# How a nanobody meets the helices of an aminotransferase-fold enzyme

The starting nanobody lies against a mostly helical patch of its target, an aminotransferase class III-fold pyridoxal phosphate-dependent enzyme from Hyphomicrobiales. All structures and binding effects here are computed, and none is measured.

The target, possibly one domain of the enzyme: MKSLEKLFSRRLLAIAQKHPSVQRVAGQGLHWTVELHGPDWRSWRADTTEDPIASRVATRALEAGAVIGTSGEQVSLFLAPPLVISDREADQLLDALDHGLDIADEEHR

The starting nanobody: QVQLVESGGGLVQAEGSLRLSCLVSGDISDDYSEGWYRQAPGKQREFVARIYNSGTIFYADSVRGRFTISKDNSKKTLYLQMGSLQPEDTAVYYCRLSERRIYWGQGTQVTVSS

Folding the sequences together gives this model.
């Protein structure tokens, strides 16, 4: 548990530092929130032609086999992996998040 | 201090192949990814392929099945094997290393003639 928390906090701090679309990372243990910011992202409505930014990032991560949740306002990503996750599985989850954030970075202004 | 030097670009006929190399020098942490991006004239730089230290690999949809990214840690070299090349693959290809900071190479020109 302590080593996994250190792995997540270390990786998420680095992710927040290098992705301009990431406003804030918060959490502890294995429960983390990654908050995004960008133009009109909090104004998303279901009748738009494009899915909300958080959902699109989560979808890209899912293509790599990682399940990442989204918040109700659709600008935050939620990580809650099972307690039995291995270090390798945790790195793969975080790799998928890092890769998926490229979508948000490209649309961030 | 990290430096990236690309090589292997050139002129090739459509349906041809090229292998790009990127020599990585300097000290890096274990938490990094290496990748290839490309920029065609008048376009924004776009993602091509990425490999993580864990072995996780991603490709842009436009190159999946035709390009293969790999690395040789003993030689500190990242590769991009490009097959079934088309004129639209013409671009300057950049090596990128992402860890605490993002590092870019100078780029290598790939030109695919019809």
């Amino acid at each position: 548990m302590k080593s996994l928390e250190k792995l997540f906090s270390r990786r998420l701090l680095a992710i927040a530092q290098k992705h301009p679309s990431v406003q804030r990372v918060a959490g502890q243990g294995l429960h983390w929130t990654v908050e995004l910011h960008g133009p009109d992202w909090r104004s998303w409505r279901a009748d738009t032609t494009e899915d909300p930014i958080a959902s699109r990032v989560a979808t890209r991560a899912l293509e790599a086999g990682a399940v990442i949740g989204t918040s109700g306002e659709q600008v935050s990503l939620f990580l809650a992996p099972p307690l039995v996750i291995s270090d390798r599985e945790a790195d793969q989850l975080l790799d998928a998040l890092d890769h998926g954030l490229d979508i948000a970075d490209e649309e961030h202004r | 201090q990290v430096q990236l030097v690309e090589s292997g670009g050139g002129l090739v006929q459509a349906e041809g192949s090229l292998r790009l190399s990127c020599l990585v020098s300097g000290d890096i942490s274990d938490d990094y990814s290496e990748g290839w991006y490309r920029q065609a004239p008048g376009k924004q730089r776009e993602f091509v392929a990425r490999i993580y230290n864990s072995g996780t690999i991603f490709y842009a949809d436009s190159v999946r099945g035709r390009f293969t990214i790999s690395k040789d840690n003993s030689k500190k070299t990242l590769y991009l094997q490009m097959g079934s090349l088309q004129p639209e693959d013409t671009a300057v290809y950049y090596c990128r290393l992402s860890e605490r900071r993002i590092y870019w190479g100078q780029g290598t020109q790939v030109t695919v003639s019809s």

Residues are numbered sequentially along each chain, without an antibody numbering scheme. In CDR2, the binder's R50, Y52, S54, T56 and F58 face a target helix carrying D95, D98, H99 and D102, joined by Y37 and F47 from the framework. On a second target helix, D31 of CDR1 meets R10 and R11, while S98 of CDR3 reaches K18.

Edits always refer to the binder, and each variant is built on and compared with the best design so far.

## The loops across both helices

What does S98->H do, replacing a serine that hydrogen-bonds to the target's K18?

Result: Predicted binding is much stronger, and this becomes the best design so far. The histidine rests against K18 and makes hydrogen bonds involving the backbone of each residue. The ring probably supplies a contact surface that serine is too small to offer.

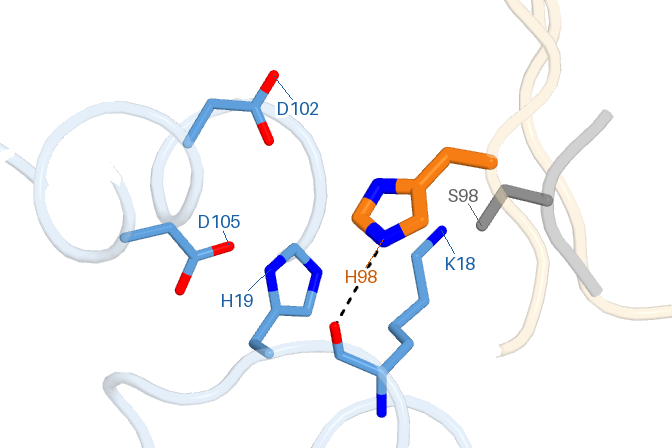
S98->H near target K18 and H19, with the old side chain gray, the new one orange and the target's residues blue. Throughout, dashed lines are the polar contacts of just the one model drawn; the text follows the consensus of the predictions, so the two can differ.

How does D31->Q/Y32->I/T56->N fare? D31 now forms salt bridges with target R10 and R11, Y32 grazes K18, and T56 hydrogen-bonds to D95.

Result: Predicted binding is much weaker, with no reliable pose. Glutamine cannot supply the charge that suits those arginines, though any of the edits could be responsible.

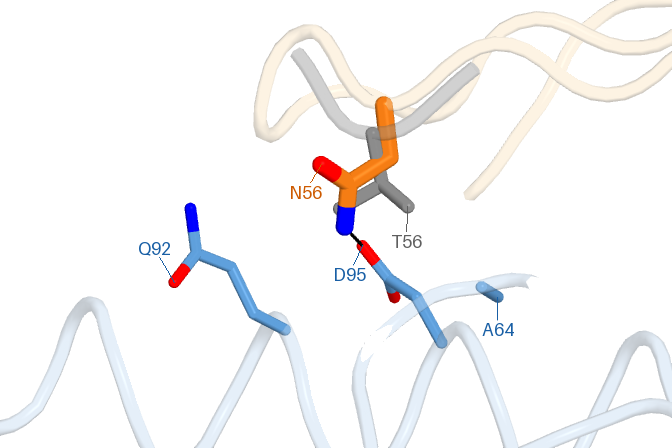
T56->N near target A64, Q92 and D95.

What about Y32->F/R50->Y/Y59->Q? R50 hydrogen-bonds to target H99 and pairs with D102, Y32 brushes K18, and Y59 makes no lasting contact.

Result: The variant is predicted to bind much more weakly. Y50 hardly reaches either partner, and the binder's Y37 loses its hydrogen bond to D102. Removing a positive charge beside an acidic helix is the likeliest cause.

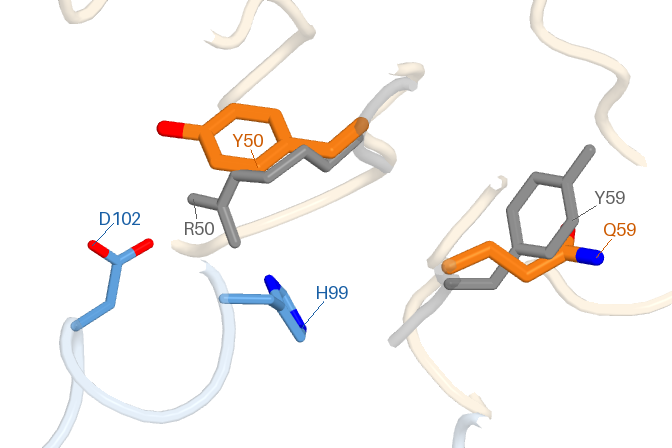
R50->Y/Y59->Q, shown with target H99 and D102.

## CDR2 and the acidic helix

What happens with Y32->F/Y52->L/F58->S? Y32 skims target K18, Y52 presses on and hydrogen-bonds to D95, D98 and H99, and F58 covers E63, A64, A96 and H99.

Result: Modelled binding becomes much weaker, and no dependable pose emerges. Losing both CDR2 rings plausibly removes much of the packing surface.

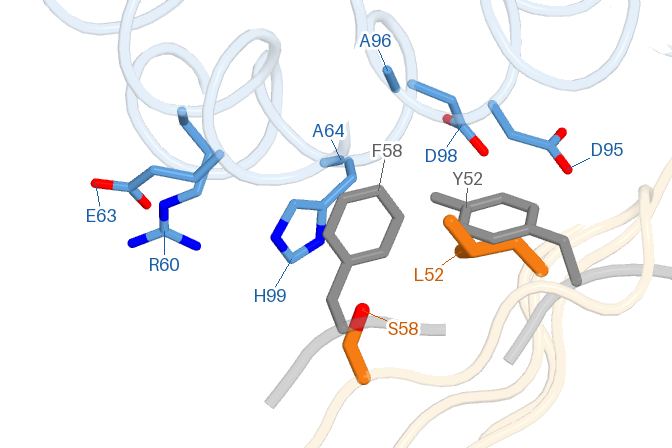
Y52->L/F58->S around target A64, D95, D98 and H99.

Does S54->T matter, where serine hydrogen-bonds to target D95?

Result: Predicted binding is about the same, and the edit is not kept. Threonine retains the bond, and its added contact with D91 brings no evident gain.

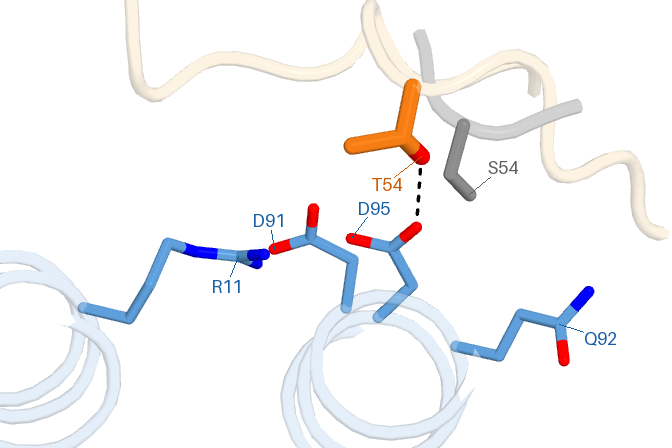
S54->T near target D91 and D95.

What does F58->T do on its own, at the ring covering target E63, A64, A96 and H99?

Result: This single edit makes predicted binding much weaker and leaves the pose uncertain. Threonine is probably too short to cover the small alanines and reach the histidine as a broad, nonpolar ring does.

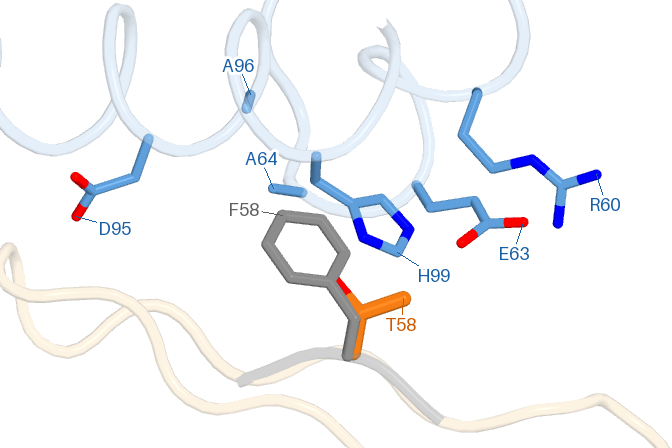
F58->T laid onto the earlier pose, near target A64, A96 and H99.

And Y52->P/S54->P/R96->Q? Y52 lies along target D95, D98 and H99, S54 bonds to D95, and R96 forms a salt bridge with D102.

Result: Much weaker binding is predicted, without a trustworthy pose. The prolines remove a ring and a hydroxyl and may distort CDR2, while glutamine gives up a charge. Their effects cannot be separated.

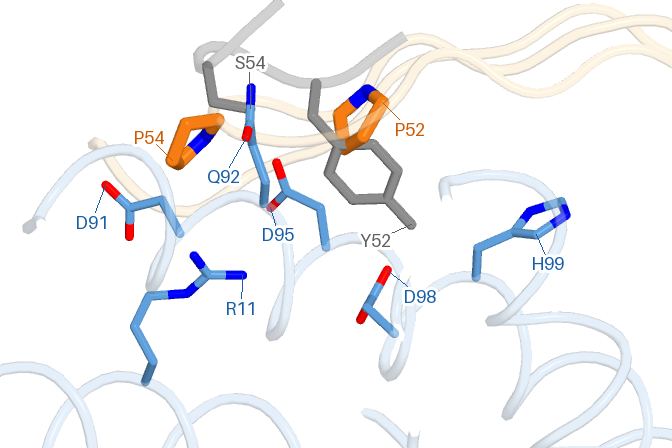
Y52->P/S54->P laid onto the earlier pose, near target D95, D98 and H99.

What follows from Y52->F/S54->T/E99->Q? Y52 both packs and hydrogen-bonds along the target helix, S54 bonds to D95, and E99 only brushes K18.

Result: Predicted binding is stronger, and all three edits enter the best design so far. F52 keeps the packing on target D95, D98 and H99 without tyrosine's hydrogen bonds, suggesting that the ring is what counts. T54 touches D91 and D95, Q99 still grazes K18, and the binder's H98 loses the bond from its own backbone to K18.

Since S54->T alone changed little, the gain presumably involves the other edits or the combination. The contacts do not settle it.

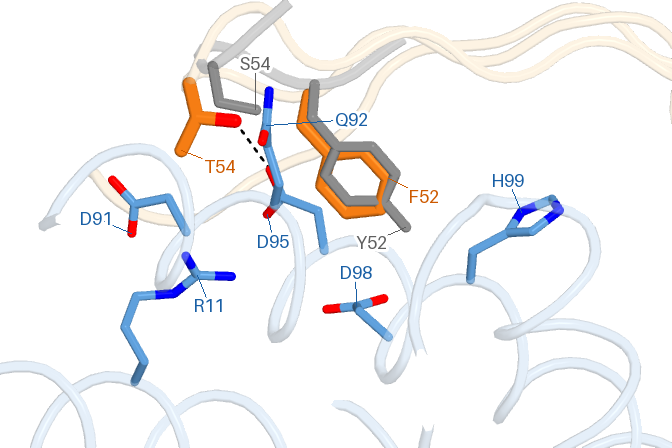
Y52->F/S54->T near target D91, D95, D98 and H99.

## CDR1 and the charged contacts

How does D31->G/F52->M/R96->K turn out? D31 pairs with target R10 and R11, F52 lies on D95, D98 and H99, and R96 pairs with D102.

Result: Binding is much weaker in the prediction. K96 preserves its salt bridge, but M52 misses H99, and G31 exchanges the arginine pairings for a backbone hydrogen bond to K18. Those losses are the likelier causes.

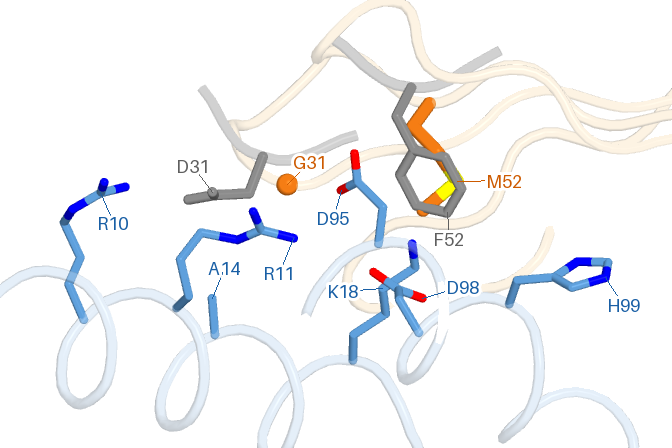
D31->G/F52->M with target R10, R11, K18 and H99.

What of D31->L/R50->L/R100->Q? D31 engages target R10 and R11, R50 holds H99 and D102, and R100 leans on Q17.

Result: Predicted binding is far weaker, and the nanobody shifts. L31 and Q100 make no stable contact, while L50 only packs against H99. The binder's Y32 finds target K18 and D98, apparently too little to replace salt bridges on both helices.

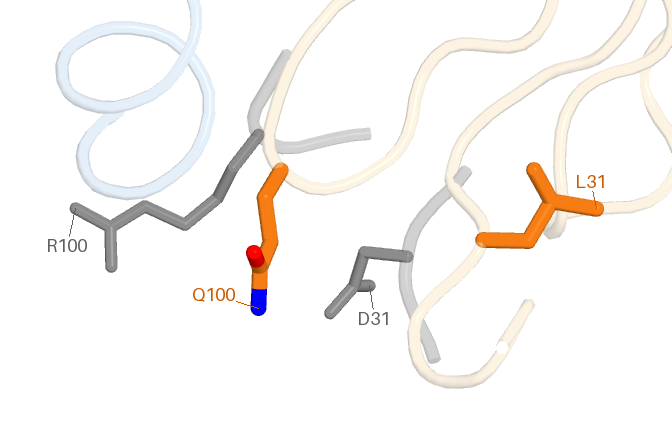
D31->L/R100->Q, with the old binder laid onto the new pose and no target residue close enough to draw.

## CDR3 and its neighbours at the interface

What does E34->L/N53->S/H98->R bring? E34 and N53 have no consistent target contact, while H98 rests on target K18 and bonds to its backbone.

Result: Modelled binding is weaker. R98 keeps that bond and gains salt bridges with target D102 and D105, but stops packing on K18. The binder's Y37 also loses its bond to D102. Extra charge pairs may not make up for fit, though the other edits could affect the binder's own shape.

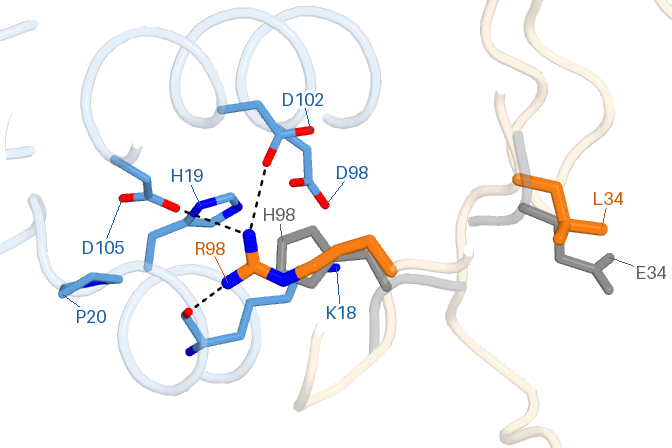
E34->L/H98->R with target K18, D102 and D105.

How about T54->Q/F58->R/H98->Y? T54 touches target D91 and D95, F58 covers A64, D95, A96 and H99, and H98 sits against K18.

Result: The prediction is much weaker binding, with no settled pose. Given the effect of F58->T, replacing that ring with a charged chain is a strong suspect, so tyrosine at 98 cannot be judged alone.

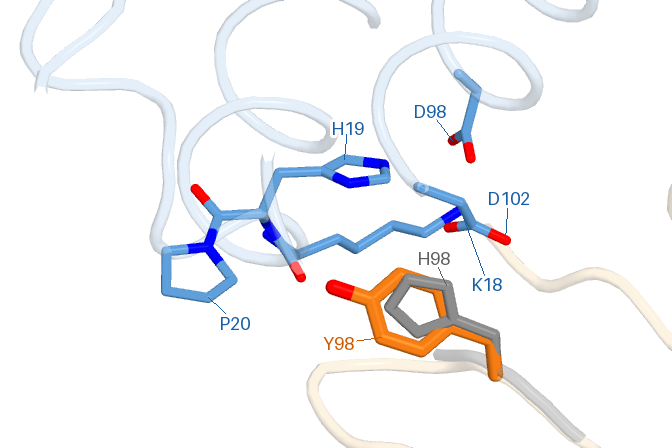
H98->Y laid onto the earlier pose, near target K18 and H19.

What comes of T56->H/H98->E/R100->Y? The old residues contact target D95, K18 and Q17, respectively.

Result: Predicted binding ends up much weaker. H56 adds contacts with target D91 and Q92, while Y100 merely grazes K18. E98 forms a salt bridge with K18 but loses the bond to its backbone and sits near the target's acidic D98 and D102, where repulsion may outweigh the new pairing.

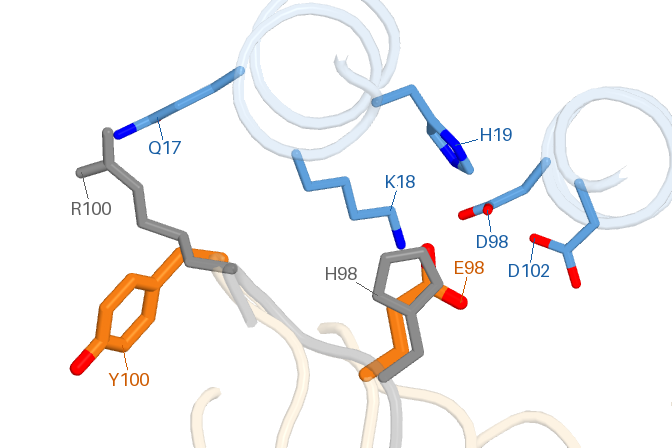
H98->E/R100->Y near target Q17, K18, D98 and D102.

What does R100->L change, where arginine leans on target Q17?

Result: Predicted binding hardly moves, and R100 stays. Leucine makes the same contact, suggesting that the charge is dispensable.

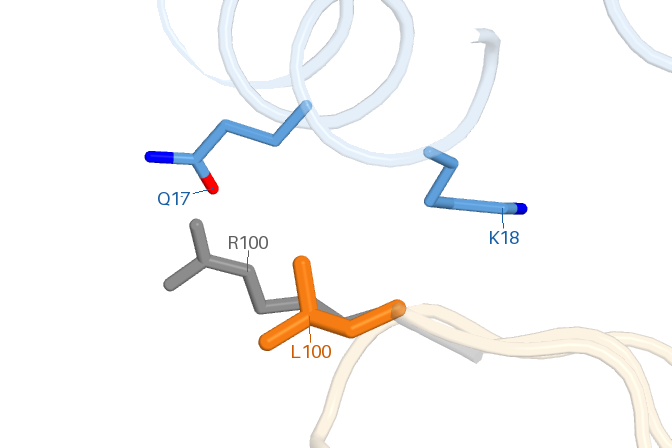
R100->L beside target Q17 and K18.

And I102->V, at a binder residue with no regular target contact?

Result: Modelled binding is essentially unchanged, so I102 remains. Valine also stays clear of the target, as expected for a small change outside the interface.

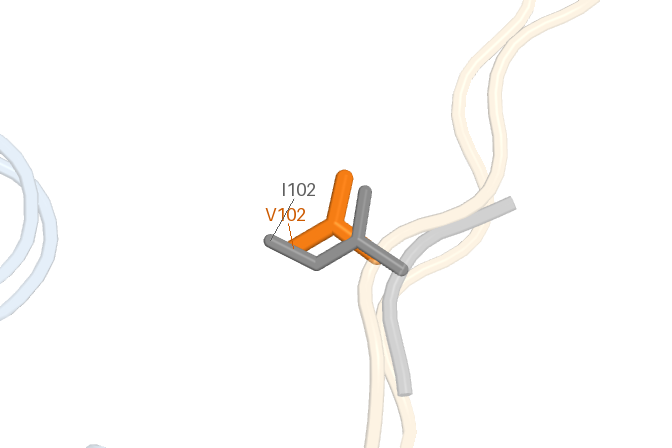
I102->V, with no target residue close enough to draw.

What happens when H98->S restores the serine in place of the ring against target K18?

Result: Weaker binding is predicted. Serine hydrogen-bonds to K18 without packing on it, and the binder's D31 and R100 slip off A14 and Q17. R50 gains a salt bridge with target D98 but also nears the like-charged K18. The histidine seems to help seat this whole side.

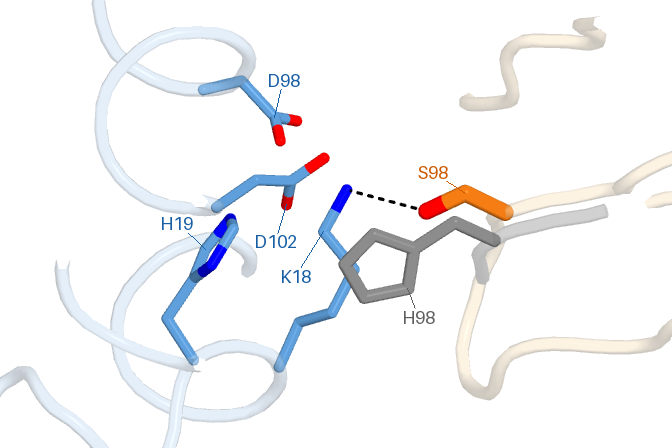
H98->S near target K18 and H19.

## The edges of the interface

How does D31->A/R50->K/T56->S compare? D31 meets target R10, R11 and A14, R50 holds H99 and D102, and T56 bonds to D95.

Result: Predicted binding is weaker. K50 and S56 reproduce the old contacts, whereas A31 loses them and R100 leaves Q17. That points toward the missing aspartate without proving it responsible.

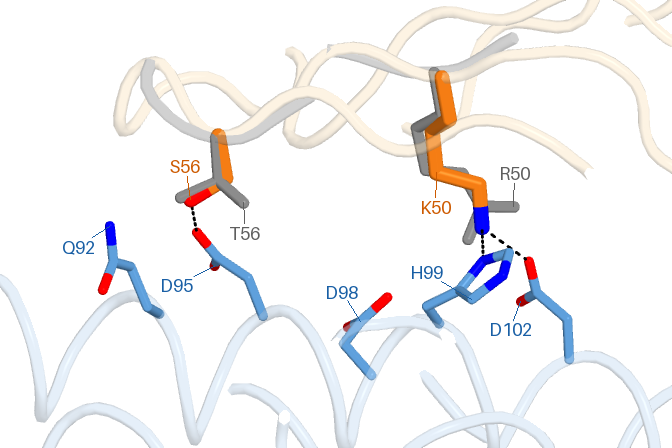
R50->K/T56->S near target D95, H99 and D102.

What about D31->E/T56->Y/R100->K, where the old residues meet the target's R10, R11 and A14, its D95, and its Q17, respectively?

Result: The modelled binding is much weaker. E31 keeps R11 and A14 but loses R10, and K100 scarcely touches Q17 or K18. Y56 leaves D95 for R88, D91 and Q92. The longer side chains at 31 and 56 probably overshoot partners that the short ones suit.

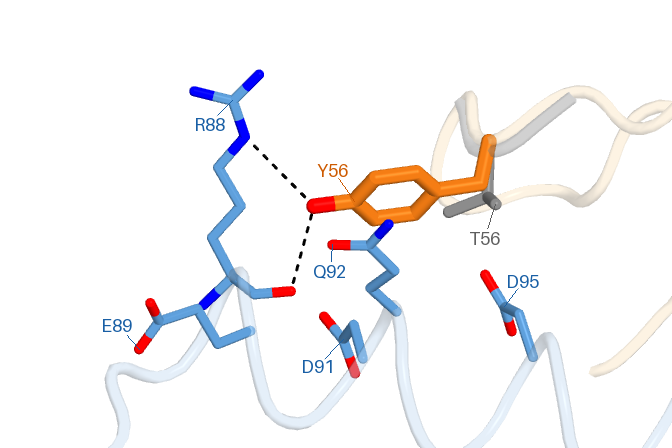
T56->Y near target R88, D91, Q92 and D95.

What does R100->H do to the arginine's contact with target Q17?

Result: Predicted binding is about level, and the edit is not carried forward. H100 gives up Q17 and just brushes K18, while R50 adds a salt bridge with target D98. The Q17 contact appears optional.

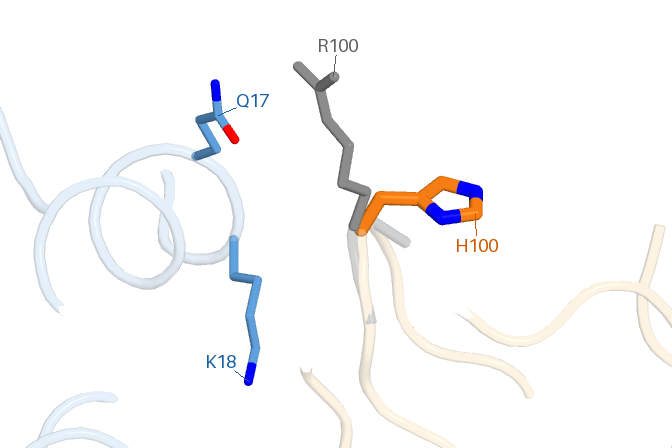
R100->H near target Q17 and K18.

## What this target wants

The best design overall carries Y52->F/S54->T/S98->H/E99->Q. It has a confidently modelled interface and much stronger predicted binding than the start.

Its sequence: QVQLVESGGGLVQAEGSLRLSCLVSGDISDDYSEGWYRQAPGKQREFVARIFNTGTIFYADSVRGRFTISKDNSKKTLYLQMGSLQPEDTAVYYCRLHQRRIYWGQGTQVTVSS

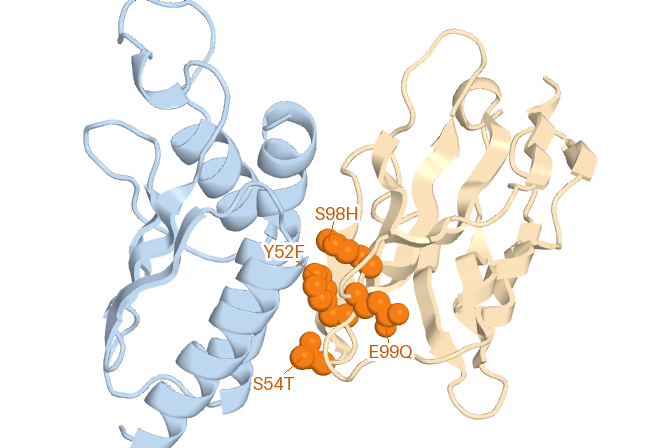
The final complex, with the target pale blue, the binder pale orange and side chains that differ from the start as orange spheres.

The predictions favor aromatic rings at binder positions 52 and 58, lying over the target's A64 and the helix from D95 to H99. Position 52 needs no hydroxyl. At 98 they favor histidine, packed against target K18 and bonded to its backbone. The evidence for 58 and 98 is firmest, because both were edited alone.

Around these, the predictions favor small hydroxyl-bearing residues at 54 and 56 for target D95, positive charges at 50 and 96 for D102, and aspartate at 31 for R10 and R11. Most of this rests on combined edits. The framework's Y37 and F47 also contact the target but were never varied, while binder positions 100 and 102 tolerate the single edits tried.

The predictions argue against shrinking the rings, removing the paired charges, placing proline in CDR2, adding bulk at 56 or putting an acid at 98, close to the target's aspartates. A new salt bridge or hydrogen bond is no assurance of stronger predicted binding when it displaces an existing contact.